This site asks an antibody to handle two kinds of chemistry at once: a sheet that exposes hydrophobic and small polar side chains, and neighbouring loops crowded with acids and bases. Covering the sheet also means finding partners for any charges buried along its edge.

The target was an MRH domain-containing protein from Bdelloidea: MGIPAFRHIRNGEFYYSYNPCYPFSEESACINVAICQIYKDESASFILGYNSQVTWSISADGKVTLIYSTDDRQTIVNLVCSQELDQLIINGEYEHKHYNLTLSSKCACWNQC

The starting design was an antibody Fv: VH: EVKLLESGPGLVAPSESLSITCTISGFSMTNLELSWIRQPPGKGLEWLGVIYDDDIKDFNSLFKSRLSITRDNSKSQVFLEMDSLQTDDTAMYYCAKREFRLNKEYWGQGTSVTVSS VL: EIVMTQSPKFMSTSIGDRVNITCKATQNVGNIVTWYQQKPGQSPQALIFLASFRTTGVPARFTGSGSGTDFTLTINNVKSEDLADYFCLQSYQLPPTFGSGTKLEIK

Predicted starting complex, target first:
Amino acid sequence: MGIPAFRHIRNGEFYYSYNPCYPFSEESACINVAICQIYKDESASFILGYNSQVTWSISADGKVTLIYSTDDRQTIVNLVCSQELDQLIINGEYEHKHYNLTLSSKCACWNQC
Amino acid sequence: EVKLLESGPGLVAPSESLSITCTISGFSMTNLELSWIRQPPGKGLEWLGVIYDDDIKDFNSLFKSRLSITRDNSKSQVFLEMDSLQTDDTAMYYCAKREFRLNKEYWGQGTSVTVSS
Amino acid sequence: EIVMTQSPKFMSTSIGDRVNITCKATQNVGNIVTWYQQKPGQSPQALIFLASFRTTGVPARFTGSGSGTDFTLTINNVKSEDLADYFCLQSYQLPPTFGSGTKLEIK
């Protein structure tokens, strides 16, 4: 069980933790997950996705989108090619229980990993 | 197999209220995300509102003052109520359910509602 | 409210053709756009969600593209069963709003 690759990235009243490669556990609710949402005061946490429940698509212009699902939540992660340090951007919860994230990484560039 | 079936009154007099039932089979109510959409004759689609399994609801602001969405988990039913109907509320009314794990939507066949005196 | 301007309103095409249907949003909606097909006498069915993801069972000849404000549904190698109305929907901001629709006829 690893630690999240991106830990406690803040957006509003929440922290978000994410590991695209390996499951991690954080707080009592997020056990072996890909994505965890945590209240700023740590009073509760929610599973936003599992590494085993991801699908993806490539748009006509080559952009990759990942879709993580749980029984009651869905998170999209837009992959952006970048040669800079890896960055996770929390675009937000655009609909109740639907989340929009962006991962900027050189691994999102074709043939760069 | 998930199935949705709308049932409603068919004909309603102006100024009266509408109640439509969406009956869900083949799926648990524990992960519900169910929307109501209508389609006036020969026209496009209008989103009315949504209810989630934690009872959070969102409504189209154009209709919010006249709409209520409720559910009965024991009967696997969701209810749409609309007050103060007028003739331009004549439409096919649909319920639709999103299924996150399958990336799929299920729609009922619709129920026709005509508002006429 | 975000308006989805859909074009064309009507298209007549031949079997085997390639068809493009567009939607333009009045504001940036990211990629949170769904395309629907409604065959005569039937309820709508989702074809493409999140601008480019085909739903289960949708033939590969249907593709979606775009982000931000401009979105396109492409039907390659049109077949007779593609006779339908097509709608886009943005779900980025409440209320979700549909385009006015495109009626596709097959010559």
């Amino acid at each position: 069980m690893g630690i999240p690759a991106f830990r406690h990235i803040r957006n509003g009243e929440f922290y978000y933790s994410y590991n695209p490669c390996y499951p991690f556990s954080e707080e009592s609710a997020c056990i072996n997950v890909a994505i965890c949402q945590i209240y700023k005061d740590e009073s509760a946490s929610f599973i936003l996705g599992y590494n085993s429940q991801v699908t993806w698509s490539i748009s006509a212009d080559g952009k990759v989108t990942l879709i993580y699902s749980t029984d009651d939540r869905q998170t999209i992660v837009n992959l952006v090619c970048s040669q800079e340090l890896d960055q996770l951007i929390i675009n937000g919860e655009y609909e109740h229980k639907h989340y929009n994230l962006t991962l900027s990484s050189k691994c999102a560039c074709w043939n760069q990993c | 197999e998930v199935k949705l079936l709308e049932s409603g009154p068919g004909l309603v007099a102006p100024s009266e209220s509408l109640s439509i039932t969406c009956t869900i089979s083949g799926f648990s109510m524990t992960n519900l995300e169910l929307s109501w959409i209508r389609q006036p004759p020969g026209k496009g689609l209008e989103w009315l509102g949504v209810i989630y399994d934690d009872d959070i609801k969102d409504f189209n602001s154009l209709f919010k003052s006249r709409l209520s969405i409720t559910r009965d988990n024991s009967k696997s039913q969701v209810f749409l109520e609309m007050d103060s109907l007028q003739t331009d509320d004549t439409a096919m009314y649909y319920c639709a359910k999103r299924e996150f794990r399958l990336n799929k939507e299920y729609w009922g066949q619709g129920t026709s509602v005509t508002v006429s005196s | 409210e975000i308006v989805m301007t859909q074009s064309p309103k009507f298209m007549s095409t031949s079997i085997g053709d390639r068809v493009n249907i567009t939607c333009k949003a009045t504001q940036n909606v990211g990629n949170i756009v769904t395309w629907y097909q409604q065959k005569p006498g039937q309820s709508p069915q989702a074809l493409i969600f999140l601008a480019s993801f085909r739903t289960t069972g949708v033939p590969a000849r249907f593709t979606g593209s775009g982000s931000g404000t401009d979105f396109t549904l492409t039907i390659n190698n049109v077949k007779s069963e593609d006779l339908a109305d097509y709608f886009c929907l943005q779900s980025y901001q409440l209320p979700p709003t549909f385009g006015s629709g495109t009626k596709l006829e097959i010559k």

Numbering runs sequentially along each chain, rather than by an antibody scheme. All structures and binding effects here were computed, and none was measured. Each variant was built on and compared with the reference, the best design up to that point.

## Heavy D54Q, light S52G and F53I

Heavy D54 bonded to target H96 and K97. Light S52 grazed target S57, and light F53 covered target W56, S57, T65 and I67. Together the mutations were predicted to be neutral. Q54 made no lasting contact and I53 kept only S57 and I67, suggesting that neither the salt bridge nor the full ring was essential.

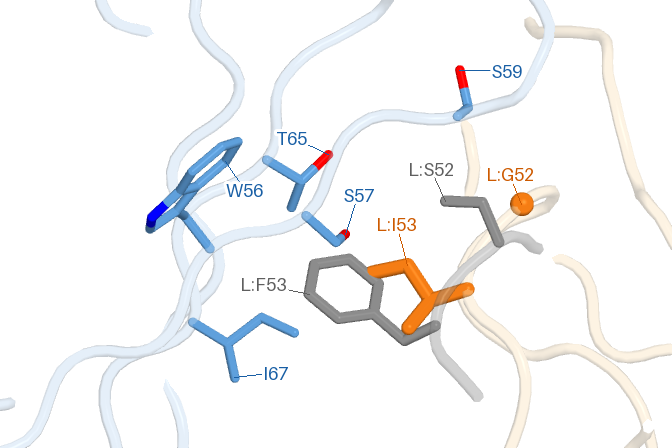
Light F53I and S52G near target W56, S57, S59, T65 and I67, with old side chains gray, new ones orange and target residues blue. Each close-up shows one of several predicted models, with close polar atoms joined by dashes; the discussion ignores those that don't recur across predictions.

## Heavy N31S, light S91V and Y92G

Heavy N31 rested against target D71, light S91 brushed target Y94 and E95, and light Y92 skimmed Y94. Predicted binding stayed about level. V91 fitted closer to Y94 and E95 while S31 loosened from D71, so small gains and losses may have cancelled.

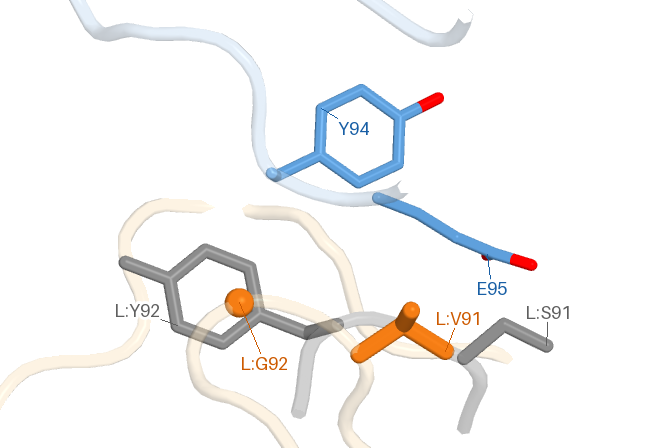
Light S91V and Y92G beside target Y94 and E95.

## Heavy R98P, light I32K

Heavy R98 formed a salt bridge with target E95 and a hydrogen bond with target H98; light I32 lay against target I76 and Y94. This variant was predicted to bind far more weakly and could not be placed reliably. Losing the charge pair, constraining the loop with proline or putting lysine on a hydrophobic patch could each have been responsible.

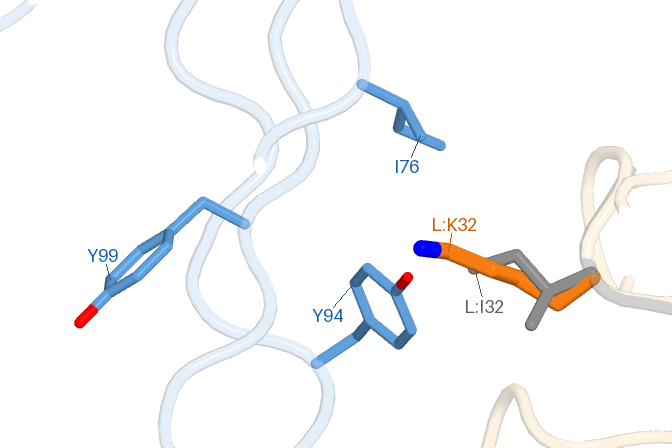
Light I32K, overlaid on the reference pose, near target I76, Y94 and Y99.

## Heavy I56V and E99D

Heavy I56 touched target H96, while heavy E99 had no consistent partner. Shortening both was predicted to make little difference. V56 still reached H96 and D99 remained unengaged, so the removed carbons apparently mattered little.

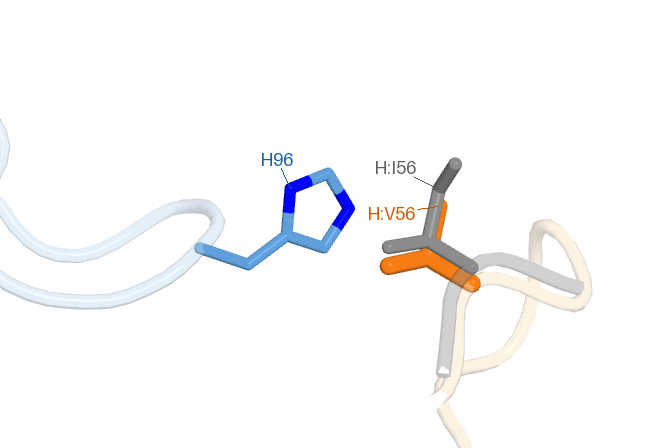
Heavy I56V beside target H96.

## Heavy I56V and F100L

Here I56V, next to target H96, came with a change at heavy F100, which sat against target D72, Q74 and H98 and hydrogen-bonded through its backbone to target S69. The pair was predicted to boost binding, and this variant became the reference. L100 kept those contacts and added target R73. Since I56V had appeared in a neutral variant, leucine was the likelier contributor, perhaps fitting this recess better than a flat ring.

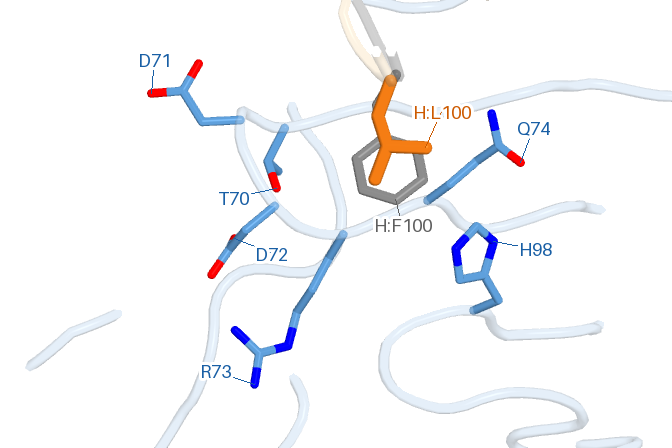
Heavy F100L among target T70 to Q74 and H98.

## Heavy E33Y, Y52K and L100N

Heavy E33 bonded to target H98 near the like-charged target E95. Heavy Y52 hydrogen-bonded to E95 and leaned on target H96, and L100 filled its recess. The combination was predicted to be strongly deleterious, with no trustworthy binding geometry. Any relief of acid repulsion was presumably outweighed by lost packing or added bulk.

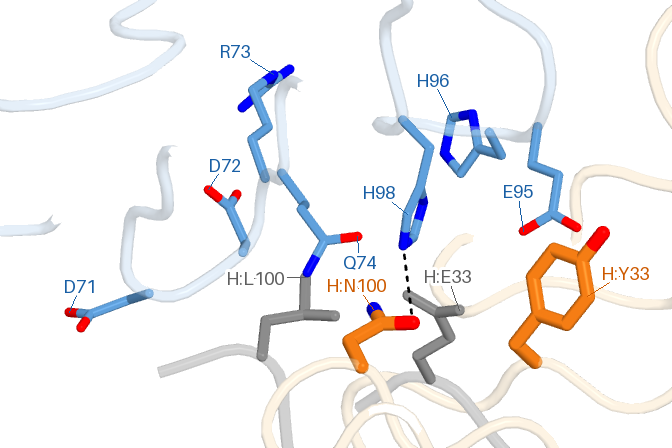
Heavy L100N and E33Y near target D71 to Q74, E95, H96 and H98.

## Heavy N31T and D53N, light S52T

Heavy N31 touched target D71 and light S52 grazed target S57. Heavy D53 paired with target K97 but lay near the acidic target D72. The variant was predicted to bind more tightly and took over as the reference. N53 hydrogen-bonded to both D72 and K97, plausibly because an amide can serve either charge without repulsion. T31 stayed against D71, and T52 bonded to S57 and reached target S59, so the credit could not be assigned to one mutation.

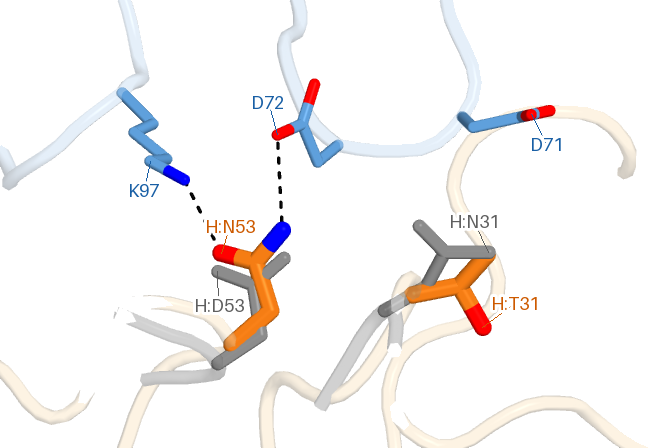
Heavy D53N and N31T beside target D71, D72 and K97.

## Heavy L100I, light Y92L

Heavy L100 contacted target S69, D72 to Q74 and H98; light Y92 only skimmed target Y94. The predicted effect was negligible. I100 lost H98 and the backbone bond to S69, perhaps offset by L92 settling against Y94.

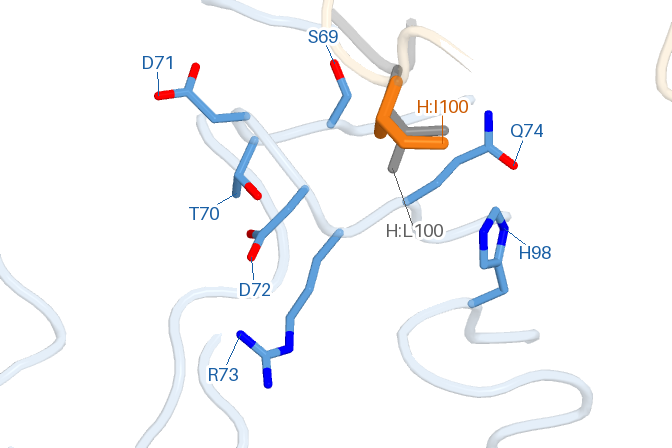
Heavy L100I among target S69 to Q74 and H98.

## Heavy V56I, light Y92L

Heavy V56 touched target H96, and light Y92 again had just a slight contact with target Y94. These mutations were predicted to leave binding much as it was. I56 kept H96 and L92 met Y94, supporting the view that either aliphatic residue suited heavy position 56.

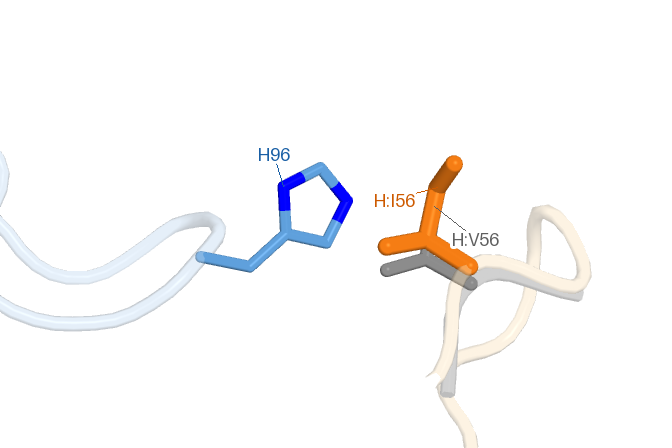
Heavy V56I beside target H96.

## Heavy T31N, Y52S and R101H

Heavy T31 touched target D71, and Y52 engaged target E95 and H96. Heavy R101 formed a salt bridge with D71, bonded to target Q53 and lay along target T70. The changes were predicted to diminish binding sharply. N31 kept its contact, but S52 and H101 hardly met the target, probably being too short, and histidine also lacked a dependable positive charge.

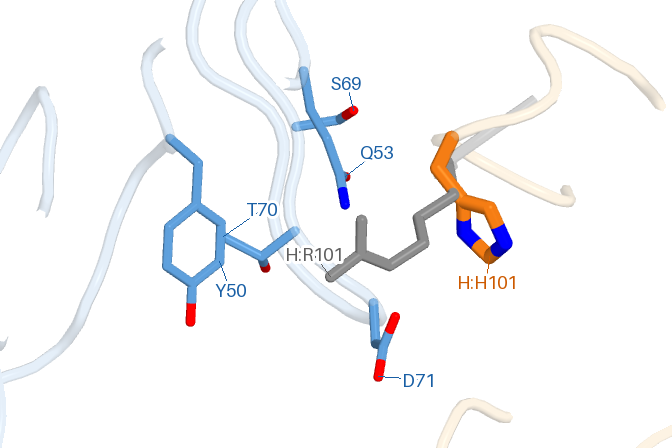
Heavy R101H near target Y50, Q53, S69, T70 and D71.

## Heavy Y52R, light F53S

Heavy Y52 held target E95 and H96, while light F53 covered the sheet around target I67. Much weaker binding was predicted, and the model settled on no convincing complex. Isoleucine had been tolerated at light 53, but serine offered little hydrophobic surface; losing the heavy tyrosine was an equally plausible cause.

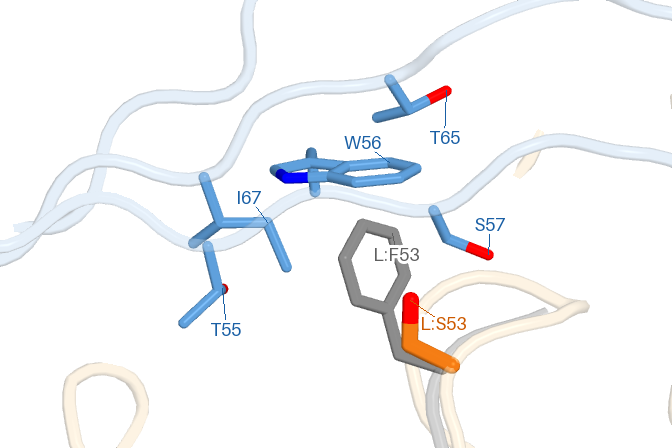
Light F53S, overlaid on the reference pose, near target T55, W56, S57, T65 and I67.

## Light N31Q, L94Y and P96H

Light N31 hydrogen-bonded to target T65 and N78, whereas light L94 and P96 had no regular contacts. The set was predicted to be beneficial and became the reference. Q31 kept N78 and exchanged T65 for packing against target I76. Light Y94 lay against target E95 and bonded to the backbone of target H96, while light H96 only brushed E95. Recruiting an idle position probably helped, though the mutations were never separated.

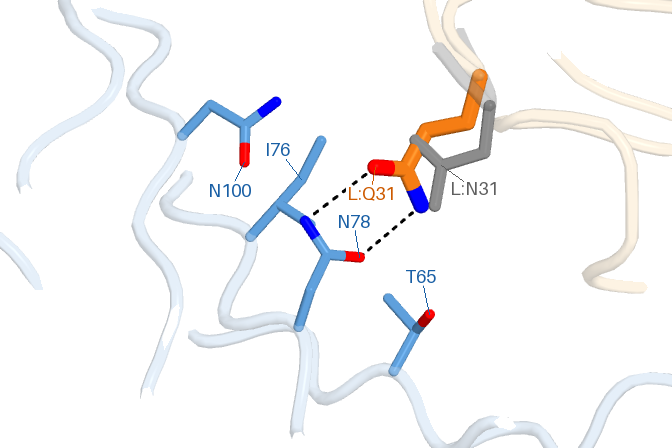
Light N31Q near target T65, I76, N78 and N100.

## Heavy Y52R, light I32F and Y94G

Heavy Y52 and light Y94 both engaged target E95 and H96, and light I32 touched target Y94. This variant was predicted to bind far more weakly. The antibody shifted: R52 formed a salt bridge with E95 and F32 reached target I76, Y94 and N100, but G94 lost contact and heavy N53 lost its bonds to target D72 and K97. The new charge pair apparently could not compensate.

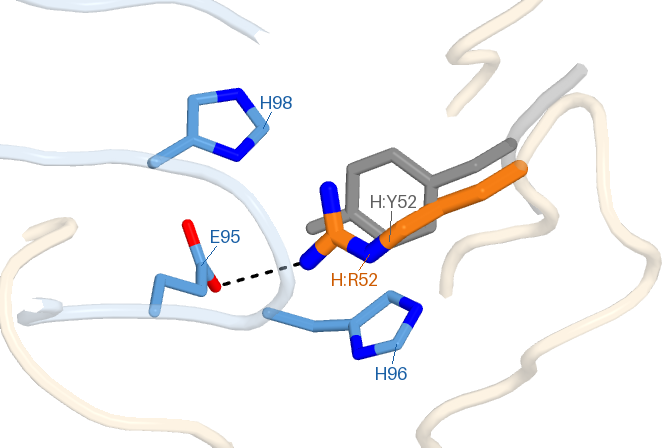
Heavy Y52R near target E95, H96 and H98, with the old binder laid onto the new pose.

## Heavy R101L, light I32L and Y92D

Heavy R101 bound target Q53 and D71, while light I32 and Y92 both rested on target Y94. The prediction was a large loss of binding, with the orientation left uncertain. Leucine could not replace arginine's polar bonds, and D92 may have brought an unwelcome charge near target E95.

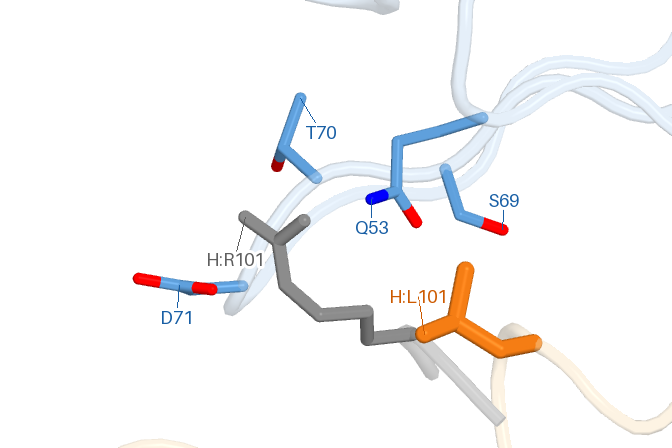
Heavy R101L near target Q53, S69, T70 and D71.

## Heavy Y52T, D54H and R101T

Heavy Y52 and D54 engaged the target stretch from E95 to K97, and R101 held target Q53 and D71. These mutations were predicted to be severely deleterious, and no dependable complex emerged. Given that D54Q had been tolerated, losing the tyrosine and arginine seemed the likelier cause.

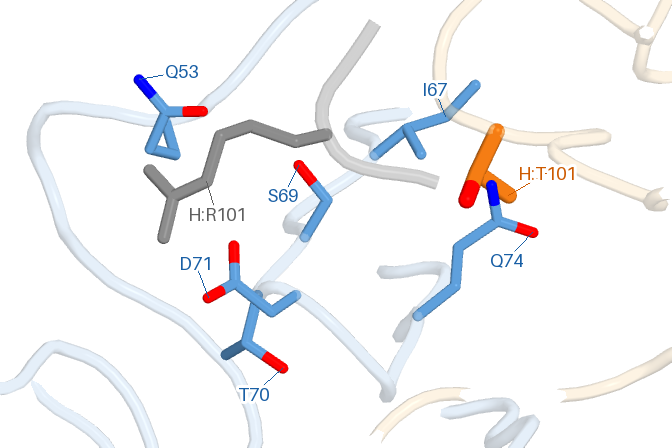
Heavy R101T, overlaid on the reference pose, near target Q53, I67, S69, T70, D71 and Q74.

## What the predictions favored

The best design carried heavy N31T, D53N, I56V and F100L with light N31Q, S52T, L94Y and P96H. It had a confidently modelled interface and was predicted to bind far more tightly than the start.

Its sequence was: VH: EVKLLESGPGLVAPSESLSITCTISGFSMTTLELSWIRQPPGKGLEWLGVIYNDDVKDFNSLFKSRLSITRDNSKSQVFLEMDSLQTDDTAMYYCAKRELRLNKEYWGQGTSVTVSS VL: EIVMTQSPKFMSTSIGDRVNITCKATQNVGQIVTWYQQKPGQSPQALIFLATFRTTGVPARFTGSGSGTDFTLTINNVKSEDLADYFCLQSYQYPHTFGSGTKLEIK

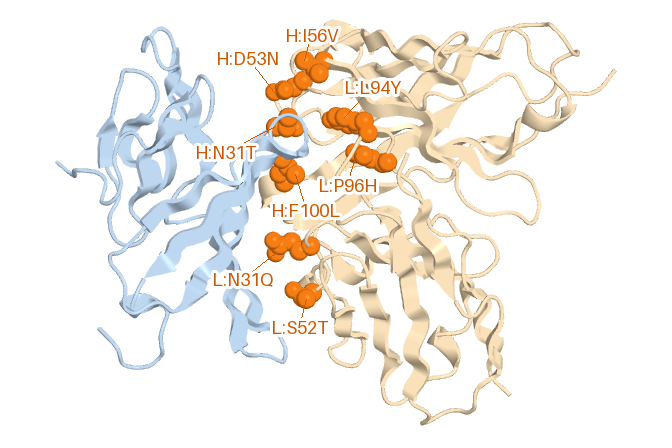
The final complex, target pale blue and binder pale orange, with side chains that differ from the start as orange spheres.

On the charged loops, the predictions favored long cations at heavy 98 and 101 for target E95 and D71, tyrosines at heavy 52 and light 94 for target E95 and H96, an amide at heavy 53 between target D72 and K97, and an aliphatic residue at heavy 100. On the sheet, they favored hydrophobic light residues at 32, 49, 50 and 53 over target I67, I76 and Y94, edged by hydrogen-bonding residues at light 31 and 52.

Heavy 31 and 56 and light 92 allowed some latitude. The changes to avoid were replacements of heavy Y52, R98 or R101 or light I32, and charged or small polar residues over the hydrophobic patch. Each came only in variants predicted to bind far more weakly, though always alongside other mutations, so their individual costs remained uncertain.